# Shaping a nanobody against a TonB family protein

The target, a TonB family protein from Spirosoma: MKTLILSLVAVALSMGQIHAQTLNDDHTFGEVVSKSIRYPELAHQQQKVSEAYVNFKVDAQGKITNMVILNASHVDKSFQQEINRVWQQLPPQSQKYQGDYVLPLSFVLDAKDKIKRAESDASILRQKSGQYTLLKEMVITGYL

The starting nanobody: EVQLVESGGGLVQAGGSLRLSCVASGISFDNGTQAWYRQPPGNERDWVATIFGDDLIYADSVKGRFTVSRDNAKNTLYLQMNSLEPEDTATYYCWDNKEQIWGQGTLVTVSS

Predicted structure:
């Protein structure tokens, strides 16, 4: 009985028909980040683009902590400063999201553009695989 | 003692308006980050709006109906709520980023 109940729950969750709310889909995180983060003006003027892997923790009280940009050496300082500004002021999240996360955050000048990922950046994500929940990429478009 | 005190809640008919206030003592709101949350009966707290210095952001469910403002001289955060709907019924909370504290909440009930 116990095994069958657990199997039925696991099957229901794995079928993909139940939309479990992820951190990105929660408007306390997803809307706040997308509405707060700006394309830095200097980077826009210099036509710079970047993809940043933002690692952070949601603690037991819902506080966002321990923000680190995993590929900082490949991210212009203007983008790093903007990411830091937003992360330092994010409001508390639901405690159900306690955990460790990586958000791929892309700054592009055309919504159709994709930033080519360096192999060293992909390697960082693989090496830390299993230590975090990888969130769906968020795209910030500056437009030319 | 650092404290946030909300006021202005009450009973209002659908389509009506209310203005909530959050007065801070022991801390200054100056150019900081504050937010409004609400907790509908039987639900978790849900984000409503944030003020980041001079920037204002709103949840899509309240955009165009609610307005956040701050009066730094009075150390007070406001939430102007217009075109209220029964779904806006909740306890509304003020939050401050610097001290990571909440107010006690003020109840808003919107009757149909």

The site includes two helical stretches of the target, one bearing Glu31, Val32, Lys35 and Ser36, the other Arg85, Val86, Gln88 and Gln89. Loops contribute His27, Thr28 and the nonpolar run of Leu90, Pro91 and Pro92, and a strand adds Lys63. Residues are numbered sequentially along each chain, without an antibody numbering scheme.

All structures and binding effects here are computed, and none has been measured. Each mutant is made from and compared with the template, the best design so far.

## CDR1 and CDR3 around target Gln89

Q: The binder's Thr33, in CDR1, rests against target Gln89 and hydrogen-bonds to it. Does tyrosine in place of Thr33 improve recognition of the target?

A: Yes, predicted recognition improves, and this mutant becomes the template. The binder shifts, with Tyr33 lying against target Val32 and Pro91 and hydrogen-bonding to the Gln89 backbone. The ring probably covers nonpolar surface that threonine cannot reach.

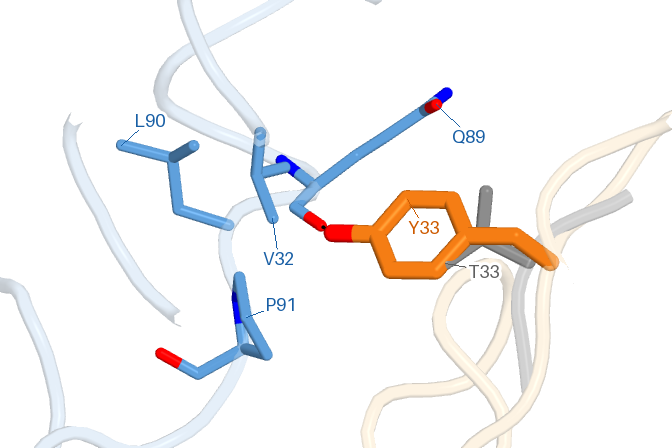
Tyrosine (new side chain, orange) in place of Thr33 (old, gray), with target Val32, Gln89, Leu90 and Pro91 in blue. Here and below, any dashes link polar atoms that lie close in one sampled model; a bond that most other predictions lack is treated as absent in the text.

Q: The binder's Ser28, in CDR1, has no lasting target contact, while Tyr33 spans target Val32, Gln89 and Pro91. Does threonine in place of both raise, lower or preserve binding?

A: It lowers predicted binding. The binder moves again, Thr33 returns to touching only target Gln89, and Thr28 finds no steady partner. Losing the ring is the likelier cause, although the two mutations come together.

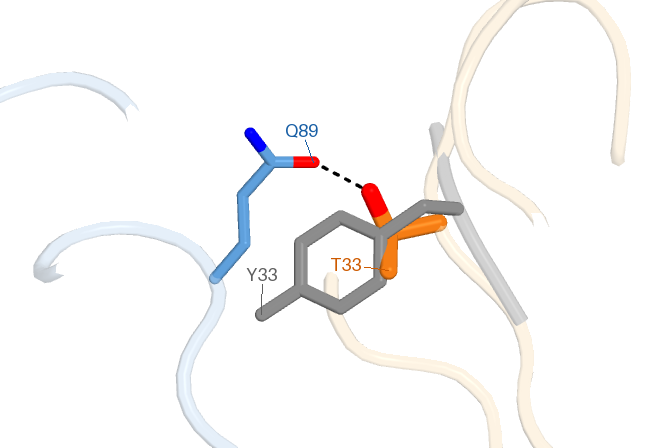
Threonine in place of Tyr33, with target Gln89.

Q: The binder's Asn97, in CDR3, hydrogen-bonds to target Gln89. Is alanine in place of Asn97 likely to harm binding?

A: Yes, it is predicted to be harmful. Ala97 touches Gln89 without the hydrogen bond. The binder's Tyr33 also rearranges, gaining target Ser36 but losing Pro91 and its bond to the Gln89 backbone, so the cost cannot be traced to one contact.

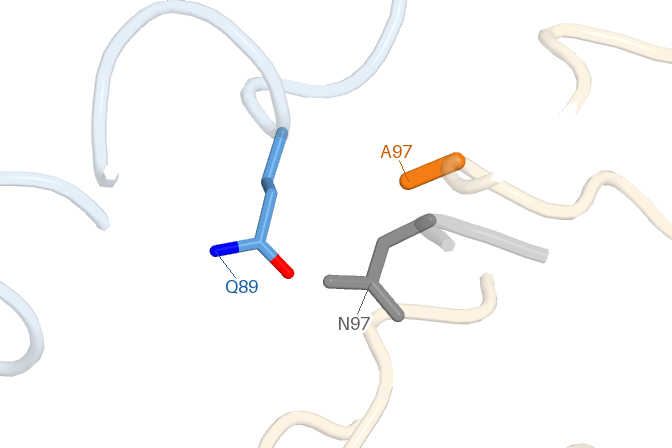
Alanine in place of Asn97, with target Gln89.

## CDR2 near target His27

Q: The binder's Ile57 sits against target His27, Glu31 and Lys35. Does glutamate in place of Ile57 confer better recognition?

A: No, predicted recognition worsens sharply, and the binder cannot be placed reliably. A plausible reason is that glutamate removes nonpolar packing and brings a negative charge near target Glu31, which nearby Lys35 fails to offset.

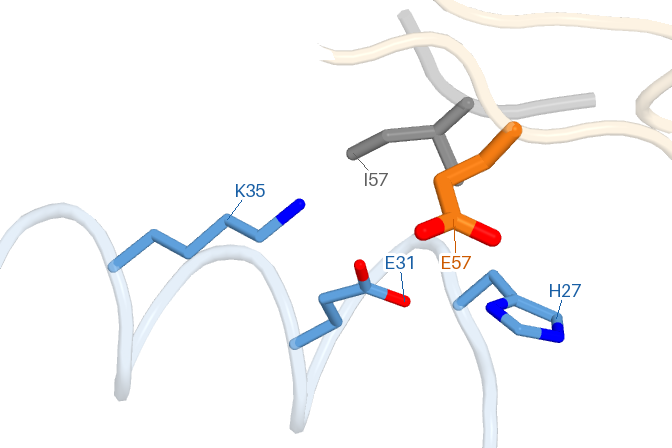
Glutamate in place of Ile57, with target His27, Glu31 and Lys35.

Q: Next door, the binder's Tyr58 only grazes target His27. Will glutamine in place of Tyr58 raise, lower or preserve binding?

A: It roughly preserves predicted binding, and the template keeps tyrosine. Gln58 grazes His27 too, while the binder's Asp55 loses its packing against target Lys35. A side chain this peripheral probably contributes little.

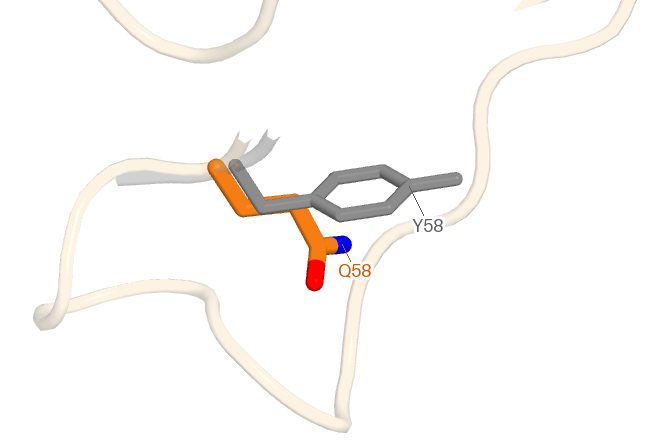
Glutamine in place of Tyr58, with no target residue close enough to draw.

## CDR3 at the target's proline loop

Q: The binder's Trp95 covers target Leu90, Pro91 and Pro92. Is valine in place of Trp95 likely to be harmful?

A: Yes, the predicted harm is large, and no dependable model of the complex emerges. Proline rings pack well against flat aromatic faces. Valine is also nonpolar, but presumably too small to cover this stretch.

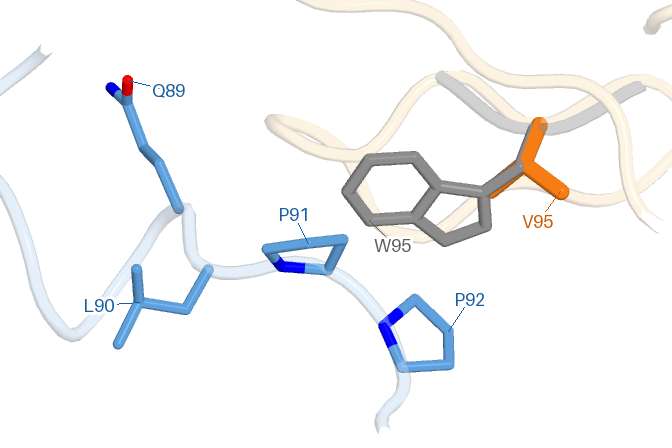
Valine in place of Trp95, with target Gln89, Leu90, Pro91 and Pro92.

## The CDR loops across the target's helices

Q: The binder's Asp55, in CDR2, forms a salt bridge with target Lys35, and its Asn97 bonds to target Gln89. Does lysine in place of Asp55, together with glycine in place of Asn97, improve recognition?

A: Yes, modelled recognition improves, and both mutations join Tyr33 in the template. Lys55 still lies against target Lys35, without the salt bridge, and Gly97 just brushes target Gln88 and Gln89. Tyr33 gives up target Pro91, hydrogen-bonds to Ser36 and now uses its own backbone to bond to Gln89. Glycine may give the loops room to settle, but this mutant cannot separate the two mutations, and the contacts do not explain why neighboring lysines are tolerated.

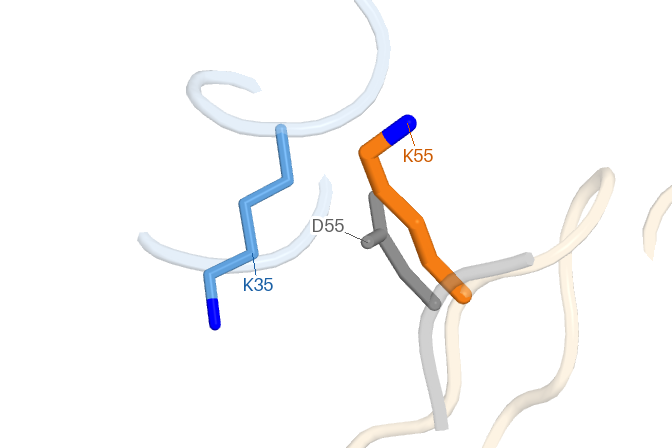
Lysine in place of Asp55, with target Lys35.

Q: The binder's Tyr33 now meets target Val32, Ser36 and Gln89, and its Lys55 meets target Lys35. Does proline in place of Tyr33, with leucine in place of Lys55, raise, lower or preserve binding?

A: The pair greatly lowers predicted binding and leaves the binder's placement uncertain. Proline has neither an aromatic ring nor a backbone NH to donate a hydrogen bond, which could explain the result, though leucine may share the blame.

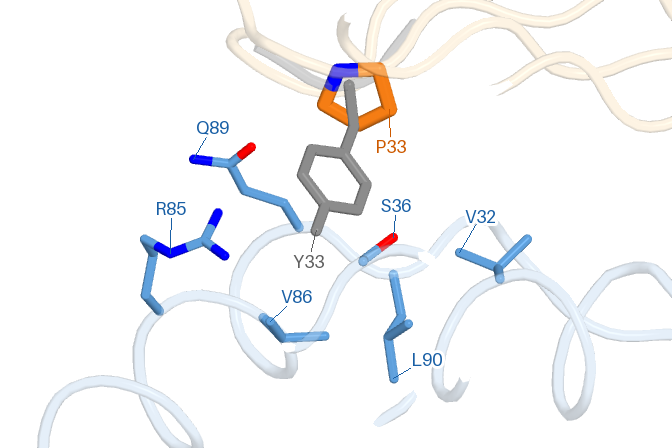
Proline in place of Tyr33, with target Val32, Ser36, Val86 and Gln89.

Q: With those same contacts at stake, is glutamine in place of Tyr33 likely to harm binding?

A: Yes, severe harm is predicted, with no trustworthy bound arrangement. Glutamine can form hydrogen bonds, but its flexible, polar chain is probably a poor substitute for a ring beside target Val32.

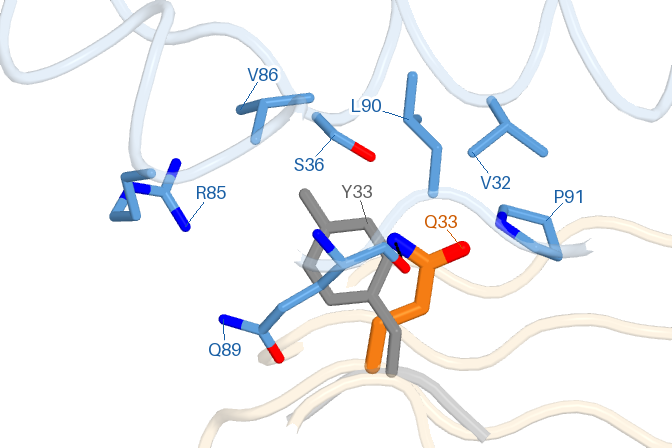
Glutamine in place of Tyr33, with target Val32, Ser36, Val86 and Gln89.

Q: The binder's Phe52, in CDR2, lies across target Val32, Lys35 and Ser36. Does asparagine in place of Phe52 improve recognition?

A: No, computed recognition is far worse, and the complex is too uncertain to interpret. Val32 and the hydrocarbon stem of Lys35 offer a nonpolar surface that a small amide probably covers poorly.

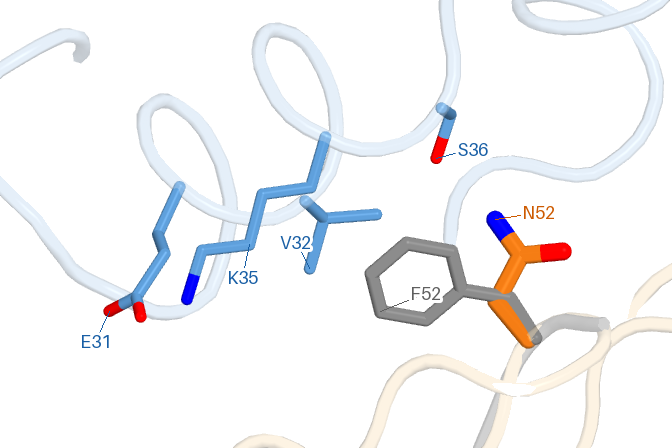
Asparagine in place of Phe52, with target Glu31, Val32, Lys35 and Ser36.

Q: The binder's Tyr33 hydrogen-bonds to target Ser36 while resting on Val32 and Gln89. Is phenylalanine in place of Tyr33, which removes the hydroxyl, likely to be harmful?

A: No, it is predicted to be beneficial, and Phe33 enters the template. It keeps the packing and the backbone hydrogen bond to target Gln89, and it also reaches Val86. The ring seems to be what matters, and it may fit this nonpolar patch better without the hydroxyl.

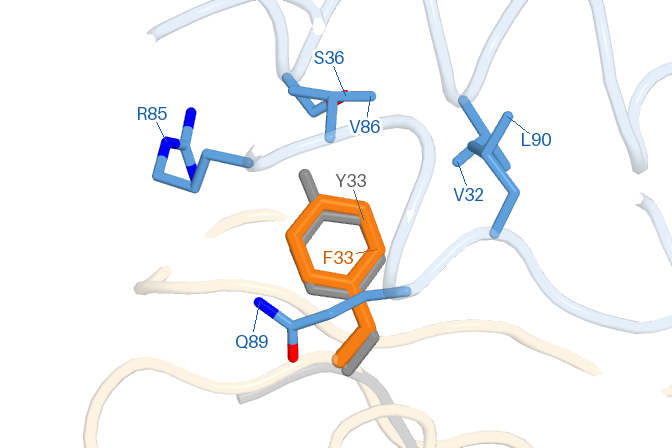
Phenylalanine in place of Tyr33, with target Val32, Ser36, Val86 and Gln89.

Q: The binder's Gly97 makes only glancing contact with target Gln88 and Gln89. Does asparagine in place of Gly97, restoring the starting residue, improve recognition?

A: No, predicted recognition falls steeply. Asn97 finds no steady partner and the binder shifts. Phe33 leaves target Val32 and Ser36 for Leu90 and Pro91, losing its backbone bond to Gln89. This single mutation shows that glycine matters in this template, perhaps because its small size or flexibility lets Phe33 seat well.

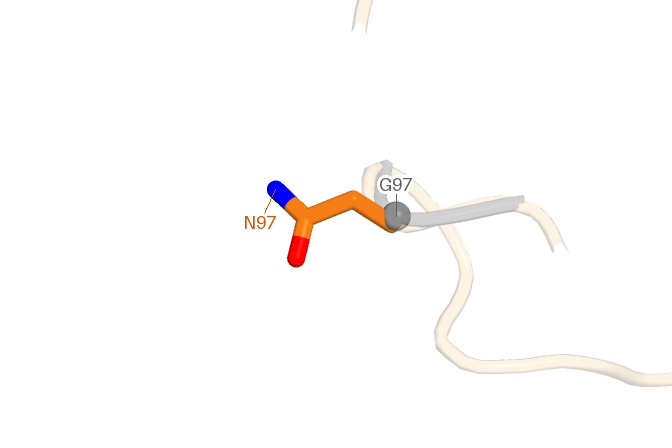
Asparagine in place of Gly97, with no target residue close enough to draw.

Q: The binder's Phe33 touches both target helices, and its Gly97 skims target Gln88 and Gln89. Does tyrosine in place of both raise, lower or preserve binding?

A: It lowers predicted binding greatly, and no reliable complex is found. An earlier template held Tyr33 with Gly97 and was otherwise identical, so the collapse points to Tyr97, whose bulk probably crowds the interface.

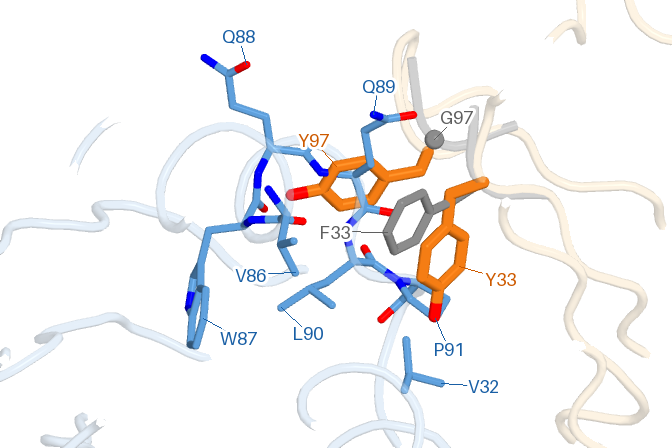
Tyrosine in place of both Phe33 and Gly97, with target Val32 and Val86 through Pro91.

## CDR2 at target Val32, and the CDR3 edge

Q: The binder's Phe33 and Phe52 share target Val32 and Ser36. Is threonine in place of Phe33, with leucine in place of Phe52, likely to harm binding?

A: Yes, harm is expected. Thr33 keeps only the backbone bond to target Gln89, and Leu52 touches only target Lys35 and Ser36. The binder's Gln100 also loses target Lys63. Neither new side chain reaches Val32, a likely cost to which both may contribute.

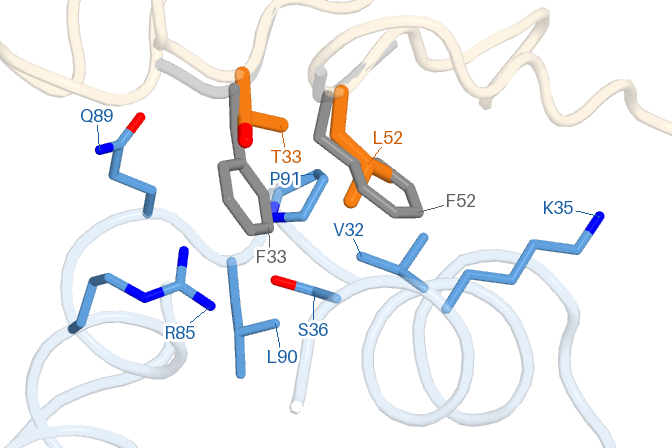
Threonine in place of Phe33 and leucine in place of Phe52, with target Val32, Lys35, Ser36 and Gln89.

Q: Does leucine in place of Phe52 alone, over target Val32, Lys35 and Ser36, confer better recognition?

A: No, modelled recognition worsens even with Phe33 present. Leucine holds Lys35 and Ser36 but misses Val32, suggesting that this position needs the ring's reach as well as its nonpolar character.

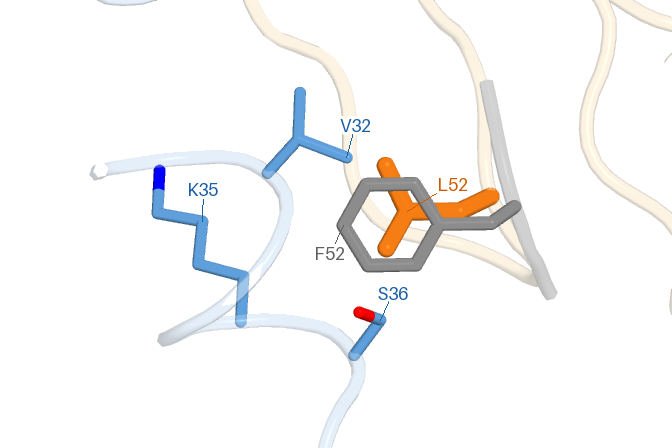
Leucine in place of Phe52, with target Val32, Lys35 and Ser36.

Q: While Phe52 covers that patch, the binder's Gln100, in CDR3, touches target Lys63 and hydrogen-bonds to the Gln88 backbone. Does tyrosine in place of Phe52, with isoleucine in place of Gln100, raise, lower or preserve binding?

A: The pair lowers predicted binding drastically, with no convincing placement on the target. Isoleucine's side chain cannot make glutamine's hydrogen bond, and tyrosine adds a polar group to a packed ring. Either could contribute.

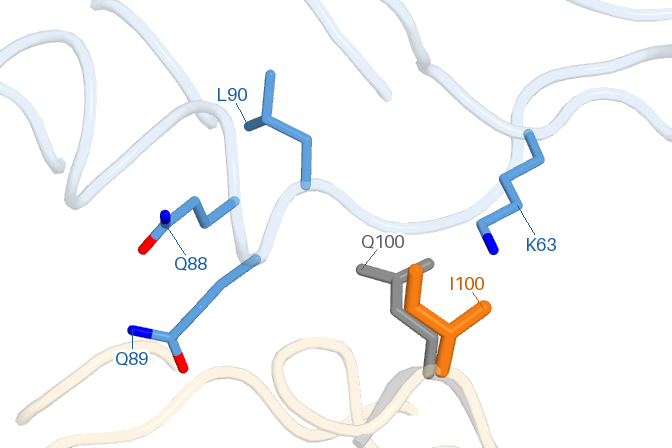
Isoleucine in place of Gln100, with target Lys63, Gln88, Gln89 and Leu90.

Q: Is tyrosine in place of Phe52, on that same patch, likely to be harmful by itself?

A: Yes, it is predicted to be harmful, though less so than the pair. Tyr52 keeps target Ser36 and gains a hydrogen bond to Arg85, which apparently does not repay the loss of Val32 and Lys35. The milder result suggests that Ile100 adds damage of its own in the previous mutant.

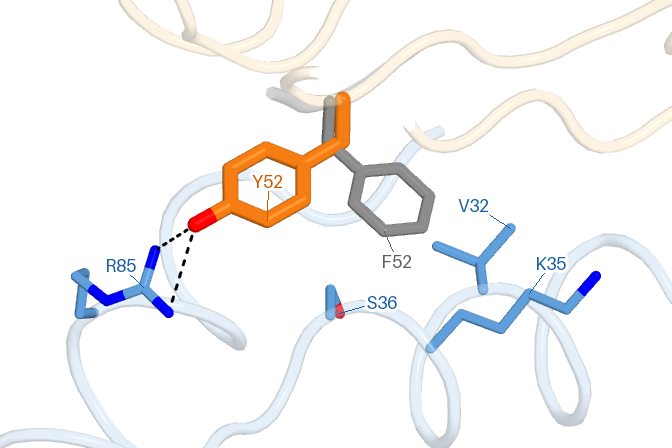
Tyrosine in place of Phe52, with target Val32, Lys35, Ser36 and Arg85.

## The whole interface

The best design has phenylalanine in place of Thr33, lysine in place of Asp55 and glycine in place of Asn97. Its predicted binding is far better than the starting nanobody's, and its interface is modelled with confidence.

Its sequence: EVQLVESGGGLVQAGGSLRLSCVASGISFDNGFQAWYRQPPGNERDWVATIFGDKLIYADSVKGRFTVSRDNAKNTLYLQMNSLEPEDTATYYCWDGKEQIWGQGTLVTVSS

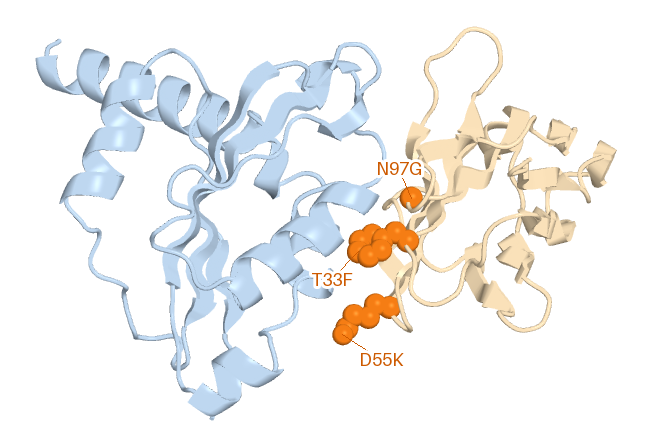
The final complex, with the target pale blue, the binder pale orange and the side chains that differ from the start as orange spheres.

The predictions favor a binder that covers the target's nonpolar patches with aromatic rings: phenylalanines at binder positions 33 and 52 around target Val32, and tryptophan at 95 over target Leu90, Pro91 and Pro92. They also favor nonpolar isoleucine at 57, glycine at 97 and, less directly, a hydrogen-bonding glutamine at 100. The binder's Tyr37, Trp47, Thr50 and Trp102 complete the interface but are untested. Position 58 tolerates glutamine, and the separate value of Lys55 is unknown.

The predictions disfavor smaller or more polar side chains at 33 and 52, a small one at 95, a negative charge at 57 near target Glu31, and added bulk at 97. At both phenylalanine positions, they prefer nonpolar packing to the extra hydrogen bond that tyrosine offers.